# Shaping a minibinder against a hydrolase

The surface we are looking at belongs to a hydrolase and is made almost entirely of loops, mixing exposed backbone, hydrophobic side chains and polar groups. A 90-residue minibinder covers it. All structures and binding effects here are estimated by computation, and only experiments could confirm them.

The target: MLFSGSYMSEQTFIQGPVGKIELFVDRPEGEIKGFAVVCHPHPLQGGTPQHKVPALLTQIFNEYGCIVYRPSFRGLGGSEGIHDEGHGETEDILAVIEHVRKLHEGLPFYAGGFSFGSHVLAKCFAQLAPELRPVQLILCGLPTATVVGLRHYKTPEIQGDILLIHGEQDDITLLSDAIEWAKPQKHPITILPGANHFFTGYLKQLRQIITRFIIMK

The starting binder: MLEEKHYLNPYMSEEEKEEIAKNIRKIQEAIENGEDEKAGEIIVKMLKKSGDITAVYMFYQLEDKMDPEVFQKGEKELREVVREIRKKQQ

The binder's early loop lies against target residues 44–46, while its third and fourth helices reach V148, D171, I172 and F198. Each step makes substitutions in the incumbent, the best design so far, and is compared with it.

## 1. H6Q + Y11E

Binder H6 makes a backbone hydrogen bond with target G46 and leans on L76, while Y11 only grazes the target. The pair scores above the starting design and becomes the incumbent.

Q6 hydrogen-bonds to the backbone of target P43, Q45 and G47, and E11 makes no lasting contact. A flexible amide suits exposed backbone, so Q6 is the likelier contributor, though the two substitutions are not separated.

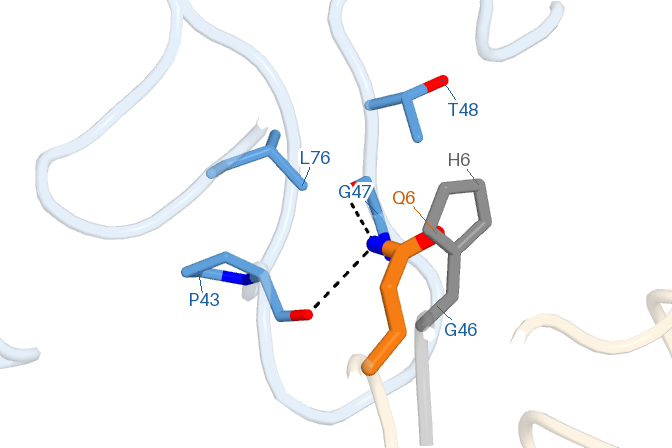
H6Q near target P43, G46 and G47, with the old side chain gray, the new one orange and target residues blue. Here and below, any dashes link polar atoms that lie close in one sampled model; some don't hold up in repeat predictions, and the text doesn't count them.

## 2. L8F + Y60L

Binder L8 brushes target L44, and Y60 rests on F198 while hydrogen-bonding to N196. This variant scores below the incumbent.

F8 still only brushes L44. L60 keeps the F198 contact but no longer reaches N196, suggesting that leucine covers this patch less well than tyrosine.

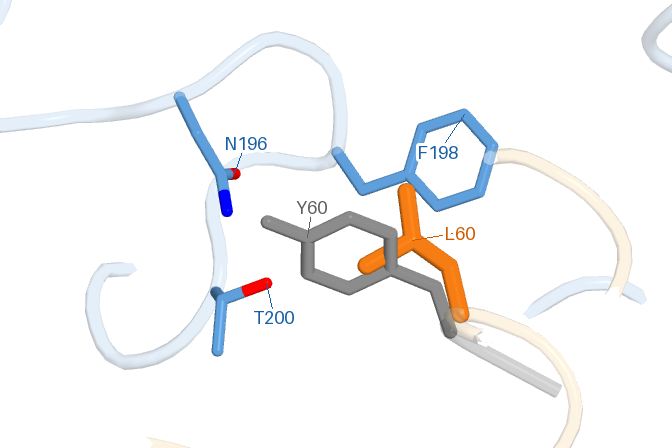
Y60L beside target N196, F198 and T200.

## 3. Y57W + R86E

Binder Y57 lies against target Q45 and F198, hydrogen-bonding to Q45. R86 touches V148 and L174 and bonds to the D171 backbone. The combination is predicted to be neutral, so the incumbent stays.

W57 keeps the tyrosine's contacts and extends to target P41, F114, S115 and H197, while E86 loses D171. A gain may be cancelling a loss, or neither may matter much.

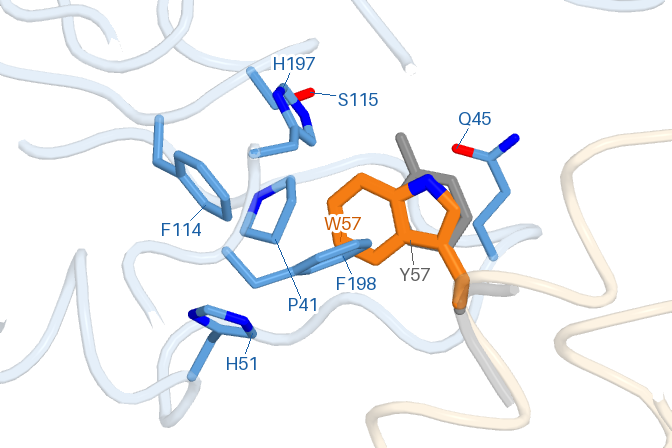
Y57W among target Q45, F114, H197 and F198.

## 4. E63K + R86Q

Binder E63 forms a salt bridge with target K52, and R86 sits against V148, D171 and L174. Together the substitutions are predicted to be strongly deleterious.

The binder can no longer be placed reliably. Since glutamate was tolerated at 86 in step 3, suspicion falls on K63, which would bring a positive charge near target K52.

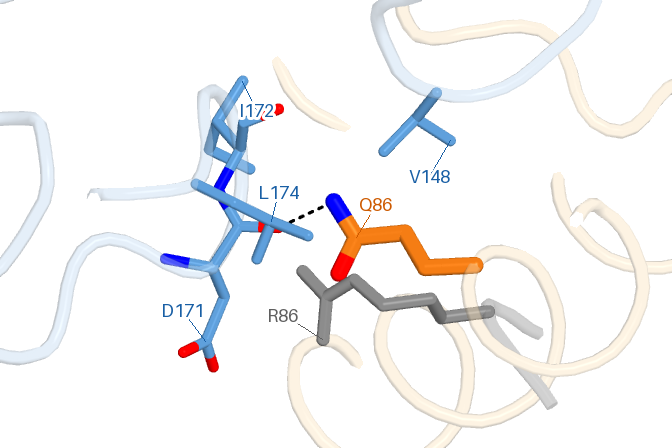
R86Q near target V148, D171 and L174.

## 5. Y7N + Y60W

Binder Y7 covers target Q45 and G46, and Y60 meets N196 and F198. The result scores far below the incumbent.

There is no trustworthy pose to inspect. Asparagine may leave the loop poorly covered, or tryptophan may be too bulky at 60.

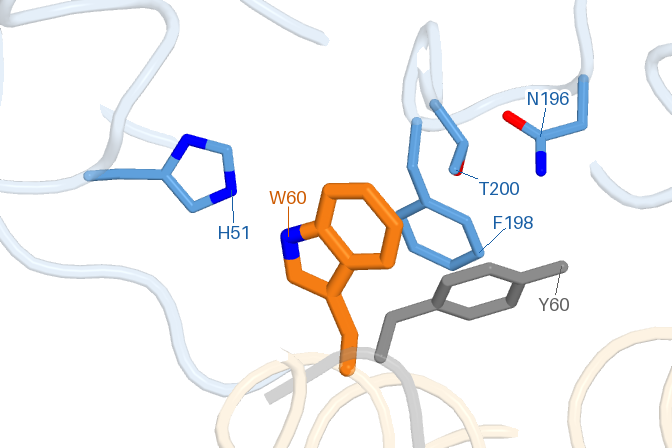
Y60W with target H51, N196 and F198.

## 6. Q28N + E63V

Binder Q28 has no stable contact with the target, while E63 pairs with target K52. This pair is predicted to be beneficial, and both substitutions carry forward.

N28 remains off the interface, and V63 just skims target T200. The salt bridge is evidently dispensable, as exposed ones often are, but the contacts do not explain the gain.

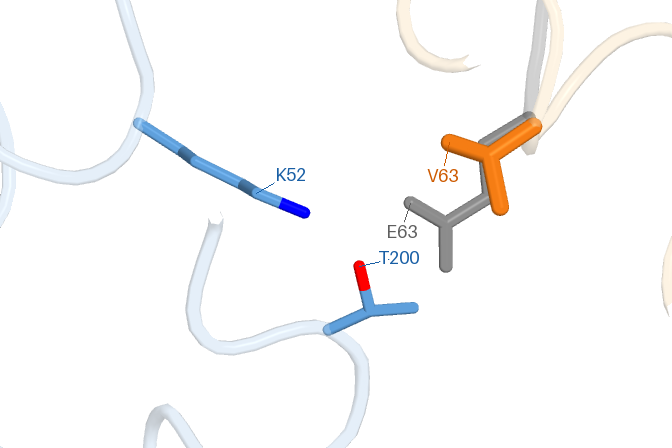
E63V near target K52 and T200.

## 7. Q6N + P68K

Binder Q6 bonds to the backbone of target P43, Q45 and G47, and P68 makes no lasting contact. The variant scores below the incumbent.

N6 is left with a backbone hydrogen bond to G46. One methylene shorter, its amide probably cannot reach as far. K68 stays clear of the target, although removing a proline could affect the binder's own helix.

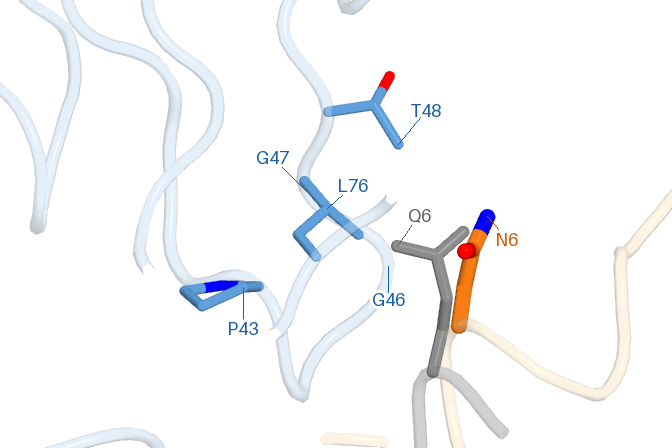
Q6N facing target P43, G46 and G47.

## 8. Q6H + I53V + V56L

Binder position 6 returns to histidine, replacing the glutamine that engages target P43 and G47. I53 touches V148, and V56 lightly meets I172 and F198. The trio is predicted to be deleterious.

H6 loses the bonds to P43 and G47. V53 gains a backbone hydrogen bond with V148, and both it and L56 contact I172. The loss at position 6 is a plausible cause, consistent with step 1.

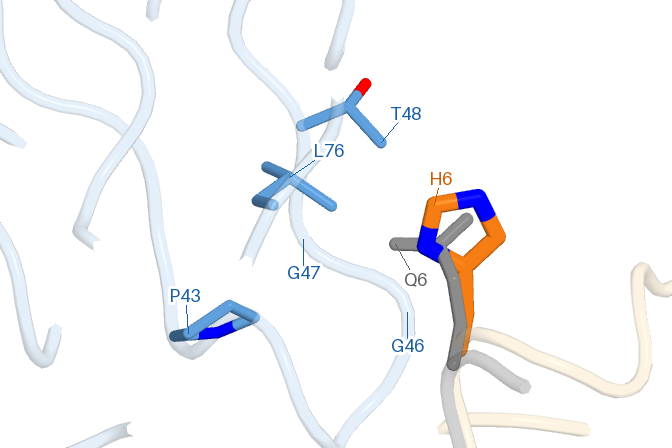
Q6H beside target P43, G46 and G47.

## 9. Q6R + Q89E

Binder Q6 again starts from its bonds to the target loop, while Q89 touches V148 and bonds to the G149 backbone. The prediction is neutral, and neither substitution is kept.

R6 gives up P43 and G47 but reaches T48, and E89 adds contact with L150. Either may compensate, so glutamine's bonds are not the only way to reach this level.

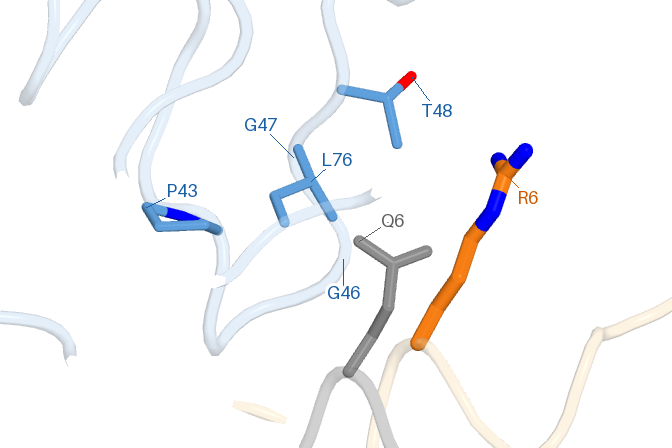
Q6R near target G46, G47 and T48.

## 10. P10E + R83W

Binder P10 grazes target L44, and R83 makes a salt bridge with D171. The design scores far below the incumbent.

No dependable complex emerges. Losing proline may loosen the binder's loop, or tryptophan may fit badly beside the target's aspartate.

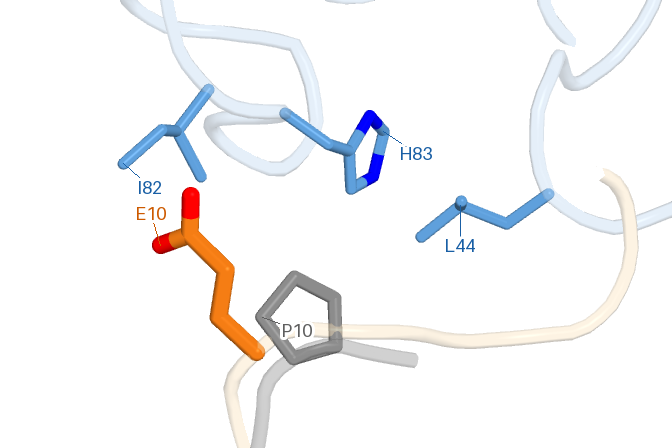
P10E, with the variant laid onto the earlier design's pose, near target L44, I82 and H83.

## 11. I53R + R79N

Binder I53 rests against target V148. R79 hydrogen-bonds to Q169 and forms a salt bridge with D171. These substitutions are predicted to be strongly deleterious.

The pose becomes uncertain, and either could be responsible. Arginine brings charge to a hydrophobic contact, while asparagine lacks the length and charge to replace R79.

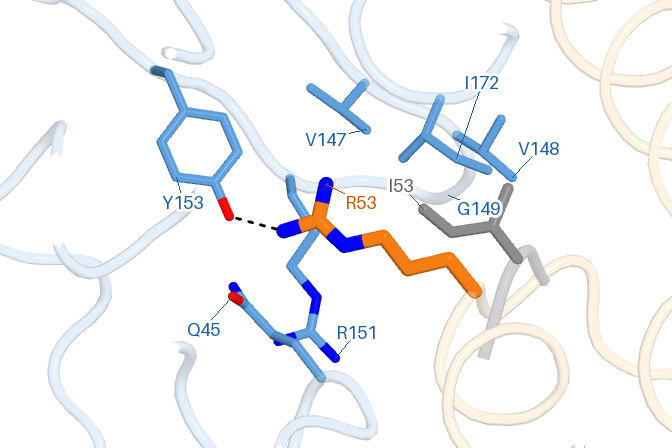
I53R among target V148, R151 and I172.

## 12. V56A + Y60L

Binder V56 lightly touches target I172 and F198, and Y60 engages N196 and F198. The pair scores far below the incumbent.

This time Y60L comes without a credible pose, unlike in step 2. Shrinking neighboring side chains together may leave too little surface against F198, though the background has also changed.

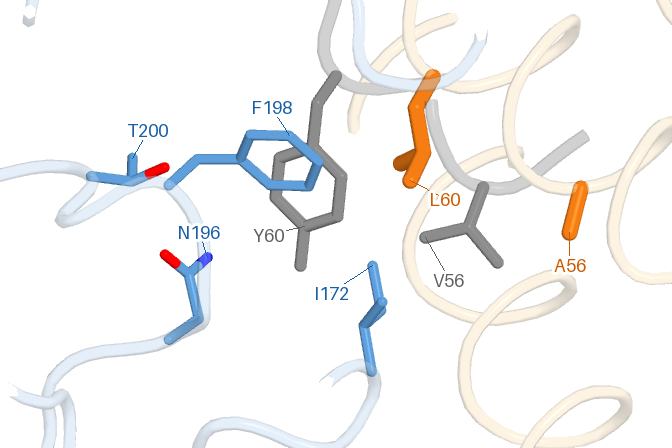
Y60L + V56A near target I172, N196 and F198.

## 13. Y57F + Q61Y

Binder Y57 contacts target Q45, I172 and F198 and hydrogen-bonds to Q45, while Q61 skims G46. The variant scores level with the incumbent and is set aside.

F57 loses that hydrogen bond but stays against Q45 and F198. Y61 reaches H51 and bonds to the G47 backbone. The ring at 57 seems to matter more than its hydroxyl, unless Y61 is compensating.

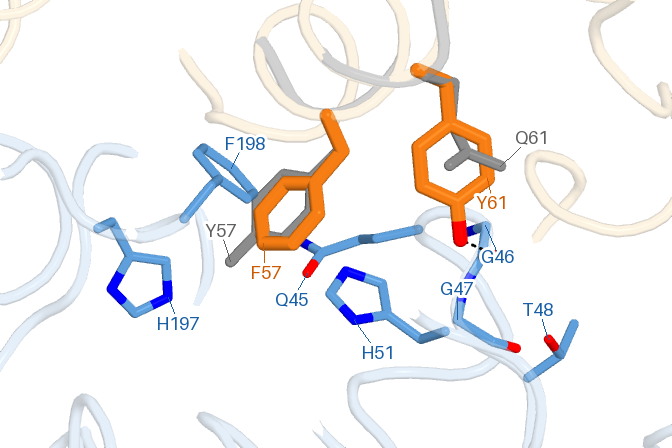
Y57F + Q61Y with target Q45, G47, H51 and F198.

## 14. Y57Q + R83H

Binder Y57 spans target Q45, I172 and F198, and R83 pairs with D171. The predicted effect is strongly deleterious.

No reliable placement is found. With tryptophan and phenylalanine both tolerated at 57, losing the ring is a reasonable explanation. However, both variants replacing R83 fare badly, so it may share the blame.

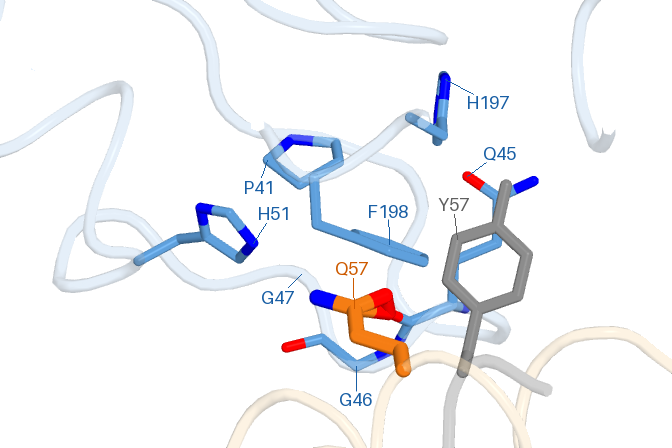
Y57Q near target Q45, H197 and F198.

## 15. I53L + A55P + Q72E

Binder I53 touches target V148, whereas A55 and Q72 have no stable target contacts. The trio scores above the incumbent and replaces it.

L53 contacts V148 and I172 and forms a backbone hydrogen bond with V148. P55 and E72 stay off the target, but binder D52 now meets G149 and L150, and T54 bonds to Q45. The Y60–N196 hydrogen bond and R83–D171 salt bridge disappear.

Proline may steady the start of the third helix and help seat the preceding loop. The new backbone bond alone is unlikely to explain the gain, since V53 made it in step 8.

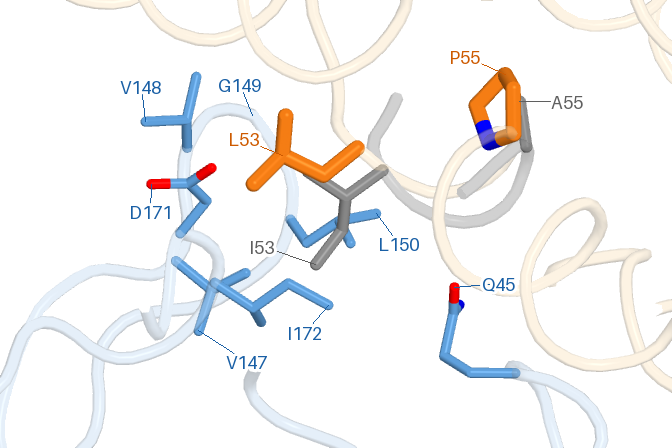
I53L + A55P beside target Q45, V148 and I172.

## What this target wants

The best design overall combines H6Q + Y11E + Q28N + I53L + A55P + E63V + Q72E. It scores far above the start, and its interface is predicted with confidence.

Its sequence: MLEEKQYLNPEMSEEEKEEIAKNIRKINEAIENGEDEKAGEIIVKMLKKSGDLTPVYMFYQLVDKMDPEVFEKGEKELREVVREIRKKQQ

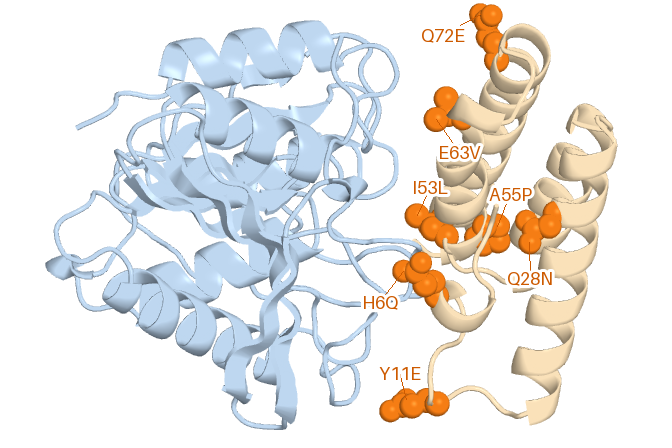
The final complex, with the target pale blue, the binder pale orange and side chains that differ from the start as orange spheres.

Because substitutions always come in groups, these preferences are inferences. Along target loop 43–47, the predictions favor a long polar side chain at binder position 6, with glutamine preferred to asparagine or histidine, and they support keeping Y7 beside it.

In the center, they favor hydrophobic residues at binder positions 53 and 56 against target V148 and I172, an aromatic ring at 57, and tyrosine at 60 over F198. At the polar edge, the best design retains binder E75 against target N196, and R79 and R86 around D171, although 86 appears more forgiving.

The predictions argue against charge at 53, lysine at 63, losing the ring at 57, or shrinking 56 and 60 together. They also counsel caution in replacing binder P10, R79 or R83, since every variant doing so loses its reliable pose.